Editing an antibody Fv against an ArsR family regulator

The site on this ArsR family transcriptional regulator from Brevibacterium jeotgali poses a problem of mixed charge. Arginines lie close to acidic residues, with a methionine and small polar side chains among them, on a surface made of helices, strands and a short connecting loop. A binder has to complement the positive groups without crowding the negative ones. Every structure and outcome described here is computed, and none is measured.

Target sequence: MADPTRSRVLLALLARPSYPSQLARDLDLTRPNVSNHLTCLRDCGIVVAQMEGRQTRYEIADPHLTRALNALVEVTLAVDVDAPCIDPGCSVLGCCHTAEGSA

Starting Fv: VH: QVQLVQSGAEVKKPGSSVKVSCKASGYRITDYFTHWVRQAPGQGLEWIGYILHDHSGIEYNQNFKDKATITADESTNTAYMELSSLRSEDTAFYFCARMEEDDDYWGQGTTVTVSS VL: DIQLTQSPSSLSASVGDRVTMSCKSSQSLYDSRTELNLLAWYQQKPGKAPKLLIYWADELASGVPSRFSGSGSGTDFTLTISSLQPEDIATYYCHQEAKGYTFGGGTKLEIK

The two are predicted to dock like this:
């Protein structure tokens, strides 16, 4: 199962590049919680971070990845069920250790 | 509370190297960029570079790309800056800093002295 | 590289004076995406780390006295101290955050 909060962070970034403080406000999450998810997504190569002035901007690492992730979202909606991650090797699952240290 | 604590003063001979540490507390070092800045005696501030984590988000001032190597160790929550092939003109006060939005946090500085 | 030129290099004034100092950039620091001027001002006292005074050209950093203010846009920026206090003896640096993270040469402020 994908982490619902991490999925919300990912969906926000699929729509537009975002900043951690903005994501925290928009998703009603703590800044450390958002940072945890962003770090995990970055470590998996899904997102990149760039220094922009005094802000850290996160975005999807590659336009091809954006298209692939959007296509996967459309498949999930077309099946009309609460489908889990279709690919067991999904980078969201394979890049995170939240099951070991989640509180 | 956010704090950056740097390693102690270093006295080095020309041609050697030095590694300065910057330990963060109150936050995870991989969540914010860490900058390195130096100040030679009686001189202004020079930006050296920054790091987010070991494999990405690293940038150097062009003047330092062959002099400095910036790294971070997630397990100890510590950033490092190594200076190679030291010369007398590398004698300076070295700072690490977190510069994000309205919040700046600076380490106390580390003196590196290069003399024979 | 973006070059910052601060003037004057040193400045002497009396307590209570209005003090201004200048920072000029070789390239515009205006970022159209954020609509911000990516310029900061720092105060540094001898033997201490720099302290952030102003960010985004005109925003006062937390805990900084209101006698400090920043203005300007594009390539020309000014730091103002409305009424100089004895504790304001320091060197002041501008810092561009648009491309690279370079500092100006500094303005040394002394009290007569």
């Amino acid at each position: 199962m994908a982490d619902p909060t991490r999925s919300r962070v990912l969906l926000a970034l699929l729509a537009r590049p975002s900043y951690p403080s903005q994501l925290a406000r928009d998703l009603d999450l703590t800044r450390p919680n958002v940072s945890n998810h962003l770090t995990c997504l970055r470590d998996c190569g899904i997102v990149v971070a760039q220094m922009e002035g005094r802000q850290t901007r996160y975005e999807i690492a590659d336009p091809h990845l954006t298209r692939a992730l959007n296509a996967l979202v459309e498949v999930t909606l077309a099946v009309d069920v609460d489908a889990p991650c279709i690919d067991p090797g999904c980078s969201v699952l394979g890049c995170c250790h939240t099951a070991e240290g989640s509180a | 509370q956010v704090q950056l604590v740097q390693s102690g003063a270093e006295v080095k001979k020309p041609g050697s190297s030095v590694k300065v540490s910057c330990k963060a507390s109150g936050y995870r070092i991989t969540d914010y960029f860490t900058h390195w800045v130096r100040q030679a005696p009686g001189q202004g501030l020079e930006w050296i570079g920054y790091i987010l984590h070991d494999h990405s988000g690293i940038e150097y001032n062009q003047n330092f790309k062959d002099k400095a190597t910036i790294t971070a160790d997630e397990s100890t929550n510590t950033a490092y800056m190594e200076l190679s092939s030291l010369r007398s003109e590398d004698t300076a006060f070295y700072f690490c800093a977190r510069m994000e939005e309205d919040d700046d946090y600076w380490g106390q500085g580390t003196t590196v002295t290069v003399s024979s | 590289d973006i070059q910052l030129t601060q003037s004057p290099s040193s400045l002497s004034a009396s307590v209570g004076d209005r003090v201004t100092m200048s920072c000029k950039s070789s390239q515009s620091l205006y970022d159209s995406r954020t609509e911000l001027n990516l310029l900061a001002w720092y105060q540094q006292k001898p033997g201490k780390a720099p302290k952030l005074l102003i960010y985004w050209a005109d925003e006062l950093a937390s805990g900084v006295p209101s006698r400090f203010s920043g203005s300007g846009s594009g390539t020309d920026f000014t730091l103002t101290i409305s009424s100089l206090q004895p504790e304001d003896i320091a060197t002041y640096y501008c810092h561009q955050e648009a491309k690279g993270y370079t500092f100006g040469g500094g303005t040394k402020l002394e009290i007569k």

Numbering runs sequentially along each chain, not by an antibody scheme. Binder residues are marked VH or VL, and unmarked residues belong to the target. The starting design is the first lead.

Variant 1. After VH arginine 28 is changed to phenylalanine, the binder is predicted to hold the target far more loosely than the current lead does. In the lead, this CDR-H1 arginine hydrogen bonds to Asn36 on a target helix. Phenylalanine cannot make that bond and may be a poor fit for so polar a spot. The variant has no reliable docked structure, so the cause remains an inference. The edit is dropped.

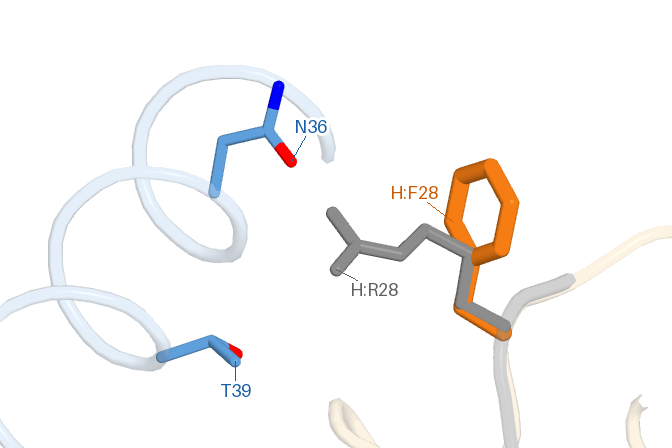
VH arginine 28 to phenylalanine, overlaid on the lead's pose near Asn36 and Thr39, with the old side chain gray, the new one orange and target residues blue. Dashes in these pictures mark polar contacts in a single prediction; the text counts only contacts that most of the models share.

Variant 2. The variant with VH histidine 35 to tyrosine and VL tyrosine 101 to asparagine shows much poorer predicted binding. In the lead, VH His35 only grazes Met51, while VL Tyr101 of CDR-L3 rests against Met51 and Gly53 and hydrogen bonds to the Gly53 backbone. Asparagine offers less reach and less surface, and the added tyrosine may crowd its neighbours. No dependable pose emerges, and the two effects cannot be separated. Neither edit is kept.

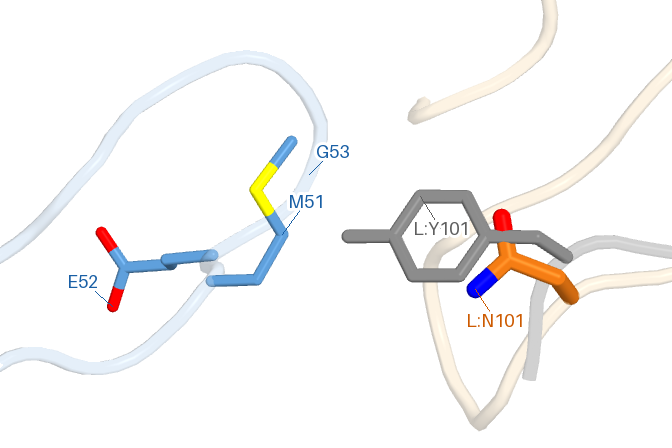
VL tyrosine 101 to asparagine, overlaid on the lead's pose beside Met51, Glu52 and Gly53.

Variant 3. With VH aspartate 31 to serine and VH glutamate 101 to aspartate, the binder grips the target more tightly in the model. VH Ser31 keeps the hydrogen bond to Thr39 but gives up contact with Ser35. In CDR-H3, VH Asp101 preserves the backbone hydrogen bonding with Arg54 and adds a salt bridge to target Arg31, which VH Glu100 now pairs with too. Better pairing of that arginine could explain the gain, as could removing a charge beside the polar helix face. Both edits enter the current lead.

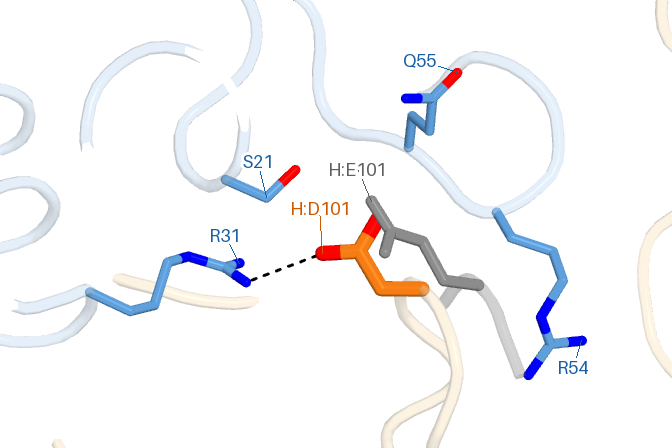
VH glutamate 101 to aspartate, with target Ser21, Arg31, Arg54 and Gln55.

Variant 4. Against the current lead, VH threonine 30 to proline with VH tyrosine 32 to arginine sharply lowers predicted affinity. In the lead, the backbone of VH Thr30 hydrogen bonds to Arg42, and VH Tyr32 lies against target Arg31. Proline may distort CDR-H1, and the new arginine would put a positive charge beside another. The model cannot place this variant with confidence, so both explanations are tentative. The lead stands.

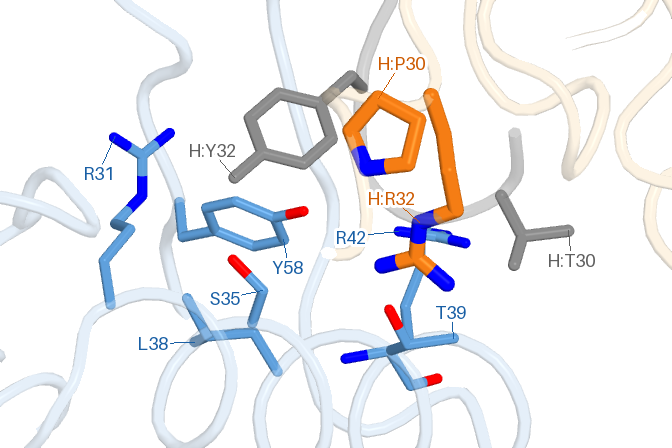
VH tyrosine 32 to arginine and threonine 30 to proline, overlaid on the lead's pose near target Arg31, Ser35, Thr39 and Arg42.

Variant 5. After VH aspartate 54 to glycine and VH aspartate 101 to glutamate, the binder is expected to hold on about as tightly as the current lead. Glycine gives up a CDR-H2 salt bridge to Arg42. The restored VH Glu101 still pairs with target Arg31, keeps the backbone bonds with Arg54 and adds hydrogen bonds to Ser21 and Gln55. Elsewhere, VH Tyr32 leaves target Arg31 and VH Glu100 loses its bond to Thr56. Gains and losses may cancel, and either acid seems workable at VH 101. The edits are not retained.

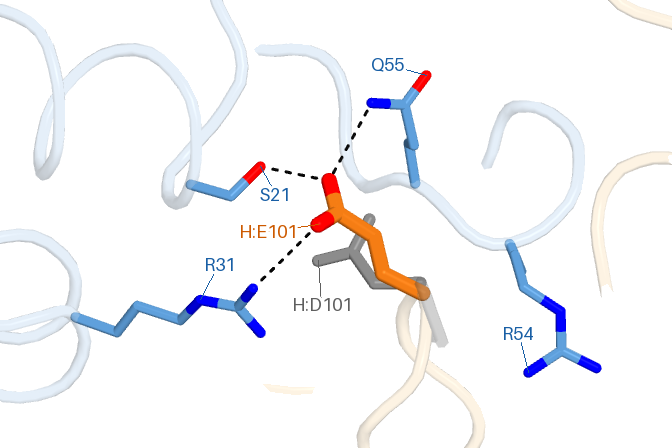
VH aspartate 101 to glutamate, with target Ser21, Arg31, Arg54 and Gln55.

Variant 6. The variant carrying VH aspartate 104 to tryptophan and VL tyrosine 55 to glutamate shows far poorer computed binding. Both original residues meet Arg54 of the target loop, VH Asp104 through a salt bridge and the framework VL Tyr55 by lying against it. Glutamate might in principle replace the lost charge, but the pair also removes a flat ring from one side of the arginine and adds bulk on another. Disruption of this pocket is plausible, though there is no trustworthy pose to confirm it. Both edits are discarded.

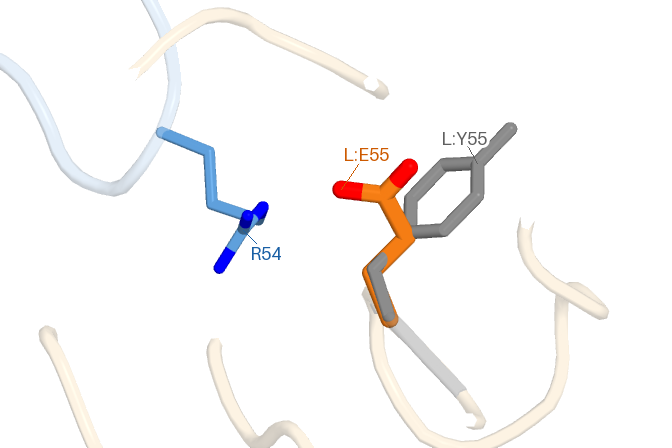
VL tyrosine 55 to glutamate, overlaid on the lead's pose next to Arg54.

Variant 7. The form with VH phenylalanine 33 to asparagine and VH methionine 99 to valine is predicted to grip the target much less tightly. VH Phe33 covers Gln50, Met51 and Thr56 on the target strands, whereas asparagine makes only a hydrogen bond to the Met51 backbone. VH Val99 touches Arg54 more fully than the methionine does. The pose shifts, however, and VH Ser31, VH Leu52 and VH Glu100 lose their contacts with Thr39, Arg42 and Thr56, respectively. The ring may help seat the whole heavy chain, although the valine could share the blame. The lead is unchanged.

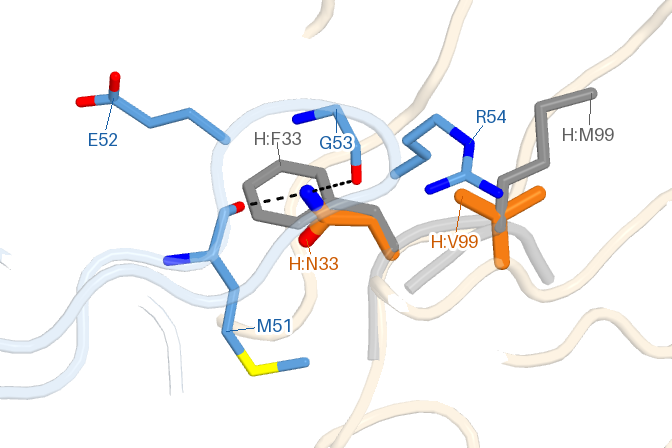
VH phenylalanine 33 to asparagine and methionine 99 to valine, with the earlier binder overlaid on the new pose near Met51, Glu52, Gly53 and Arg54.

Variant 8. Relative to the current lead, VL tryptophan 56 to isoleucine with VL tyrosine 101 to phenylalanine greatly lowers modelled affinity. The CDR-L2 tryptophan lies against Arg54 and Gln55, while isoleucine makes no lasting contact. VL Phe101 touches Met51 and Gly53 but lacks the hydroxyl that bonds to the Gly53 backbone. VH His35 closes on Met51, and VH Tyr32 parts from target Arg31. Each edit weakens the hold on the same target loop, which probably accounts for the loss. Neither is carried forward.

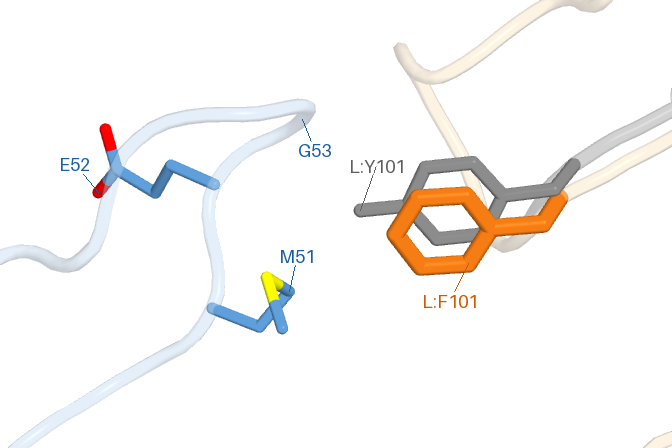
VL tyrosine 101 to phenylalanine, beside Met51, Glu52 and Gly53.

Variant 9. After VH aspartate 54 to tyrosine and VL tyrosine 101 to valine, the binder is predicted to hold on far more loosely. Neither new side chain keeps steady contact with the target, so the salt bridge to Arg42 and the hold on Gly53 both go. VH His35 again gains Met51, and VH Tyr32 loses target Arg31. Since variant 5 tolerates losing that salt bridge, suspicion falls on the valine, though no variant changes VL Tyr101 alone. Both edits are dropped.

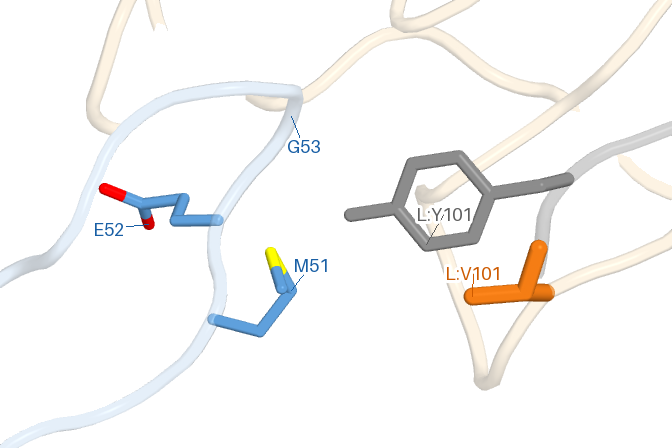
VL tyrosine 101 to valine, beside Met51, Glu52 and Gly53.

Variant 10. The VH serine 31 to asparagine variant shows better predicted binding. Serine hydrogen bonds only to Thr39. Asparagine keeps that bond, adds one to Asn36 and settles against Ser35. As this is a single edit, the gain belongs to it. The neutral amide can both donate and accept hydrogen bonds, which likely suits this polar helix face, and it restores the reach of the original aspartate without the charge. This becomes the current lead.

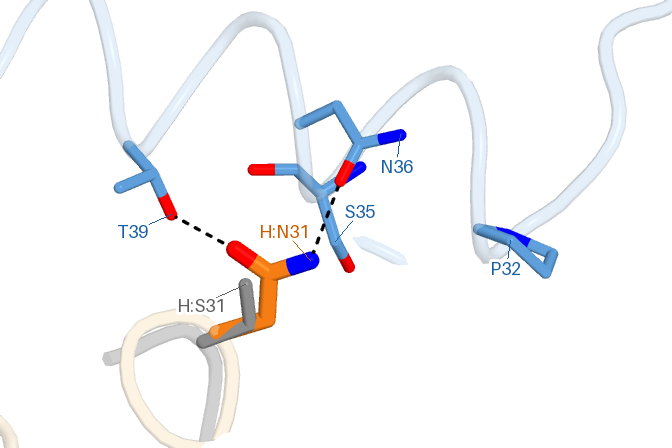
VH serine 31 to asparagine, with Pro32, Ser35, Asn36 and Thr39.

Variant 11. The form with VH histidine 53 to aspartate and VL aspartate 31 to leucine grips the target more tightly, by prediction. VH His53 has no stable contact in the lead, whereas aspartate forms a salt bridge with Arg42. In CDR-L1, leucine replaces an acid that sits close to the like charge of Glu52, and leans against that residue instead. There are costs: VH Asp53 and the framework VH Glu74 lie near the acidic Asp43, and the VH Thr30 backbone loses a bond to Thr39. The new ion pair and the relieved repulsion seem to outweigh these, in unknown shares. Both edits join the current lead.

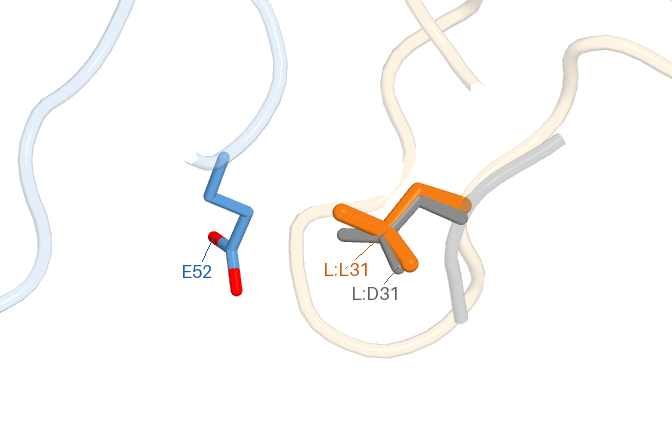
VL aspartate 31 to leucine, next to Glu52.

Variant 12. With the current lead as baseline, VH tyrosine 32 to isoleucine plus VL tyrosine 55 to isoleucine lowers expected affinity. VH Tyr32 now only brushes target Arg31 and Ser35, and isoleucine makes no consistent contact there. VL Ile55 still touches Arg54, while VH His35 gains contact with Met51 and VL Glu97 a backbone bond with Gly53. The contacts do not readily explain the decline. Flat rings may simply suit these arginines better than branched side chains do. The edits are not kept.

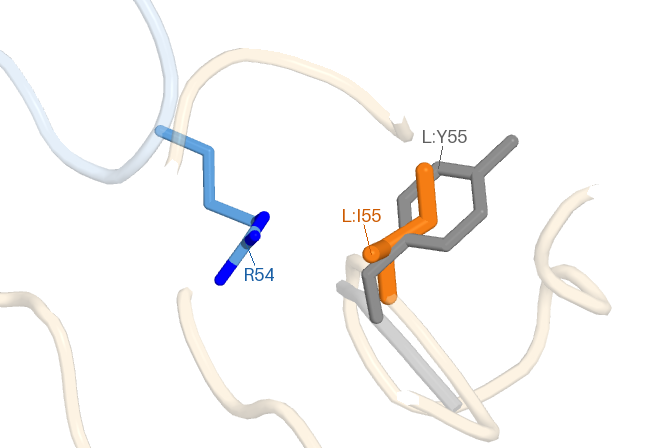
VL tyrosine 55 to isoleucine, next to Arg54.

Variant 13. After VH arginine 28 to lysine, the modelled hold on the target is about as tight as the current lead's. In this lead the arginine only skims Asn36 and Thr39, and lysine likewise skims Asn36. Taken with variant 1, this suggests that a flexible, positive side chain is acceptable here and an aromatic ring is not, although the two are tested on different leads. The arginine stays.

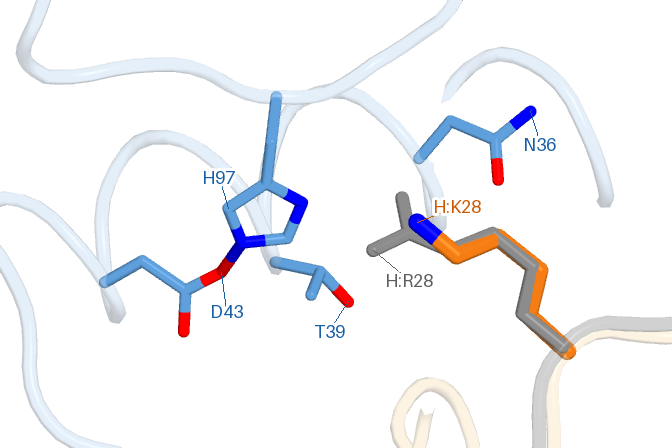
VH arginine 28 to lysine, near Asn36, Thr39 and Asp43.

Variant 14. The variant with VL leucine 31 to asparagine and VL leucine 36 to arginine shows essentially unchanged predicted binding. VL Asn31 touches Glu52 more lightly than leucine does, and VL Arg36 loses a marginal contact with Gln55. This hints that avoiding a negative charge at VL 31 matters more than leucine's packing. Neither edit is adopted.

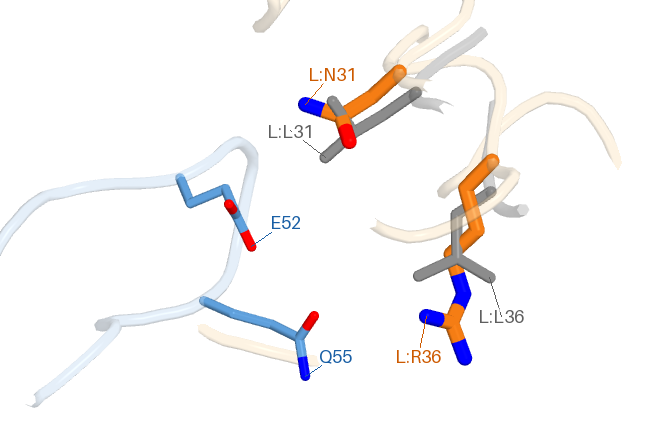
VL leucine 31 to asparagine and leucine 36 to arginine, with Glu52 and Gln55.

Variant 15. With VH threonine 30 to tyrosine and VH aspartate 103 to glutamine, the binder is computed to grip the target about as tightly as before. VH 30 bonds to Arg42 through its backbone, which tyrosine preserves, and either residue at VH 103 only grazes Arg54. VL Glu97 gains a backbone bond with Gly53, and VH Asp53 is no longer close to Asp43, with no clear net benefit. Neither edited side chain appears to carry much of the interface. The lead stands.

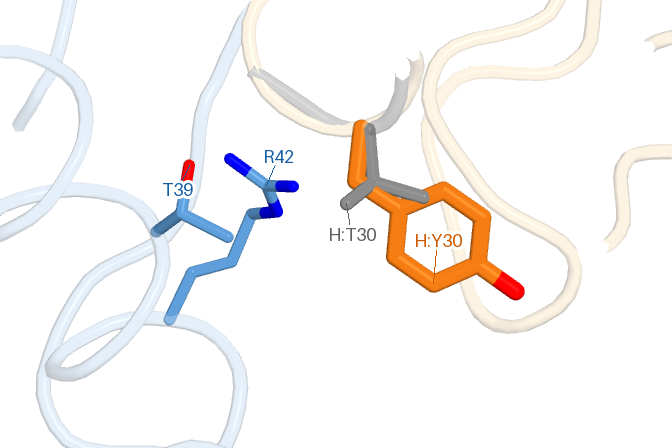
VH threonine 30 to tyrosine, with Thr39 and Arg42.

The best design overall is variant 11, which has a confidently modelled interface and is predicted to bind far better than the start. Its net edits are VH aspartate 31 to asparagine, VH histidine 53 to aspartate, VH glutamate 101 to aspartate and VL aspartate 31 to leucine.

Final Fv: VH: QVQLVQSGAEVKKPGSSVKVSCKASGYRITNYFTHWVRQAPGQGLEWIGYILDDHSGIEYNQNFKDKATITADESTNTAYMELSSLRSEDTAFYFCARMEDDDDYWGQGTTVTVSS VL: DIQLTQSPSSLSASVGDRVTMSCKSSQSLYLSRTELNLLAWYQQKPGKAPKLLIYWADELASGVPSRFSGSGSGTDFTLTISSLQPEDIATYYCHQEAKGYTFGGGTKLEIK

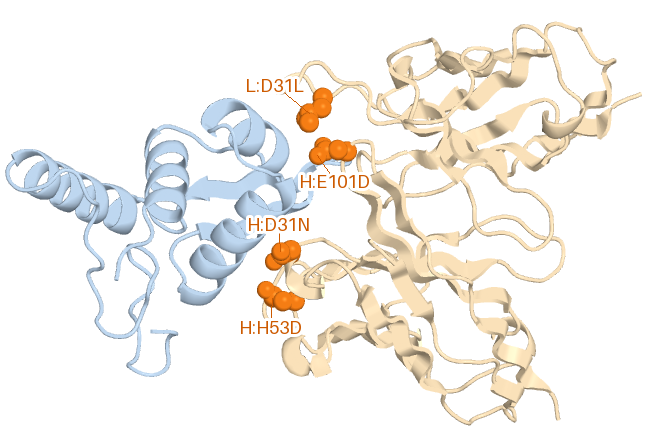
The final complex, with the target pale blue, the binder pale orange and side chains that differ from the start as orange spheres.

The predictions favor a binder that encloses the target loop at Gly53 and Arg54. The arginine takes acids at VH 104 and VL 97, backbone bonds from VH 101, a hydrogen bond from VL Tyr42, and cover from VL Leu52, VL Tyr55 and VL Trp56. Beside it, VL Tyr101 bonds to the Gly53 backbone and joins VH Phe33 and VH Tyr50 over Met51. On the helices, the predictions favor acids at VH 100 and VH 101 for target Arg31, an acid at VH 53 for Arg42, and a neutral amide at VH 31 for Ser35, Asn36 and Thr39. Glu52 appears best met by VL Arg33 and an uncharged residue at VL 31.

The changes to avoid, mostly judged from paired edits, are replacing the aromatic residues around Met51, Gly53 and Arg54, and placing an acid beside Glu52. In CDR-H1, the predictions also argue against phenylalanine at VH 28 and against proline at VH 30 combined with arginine at VH 32.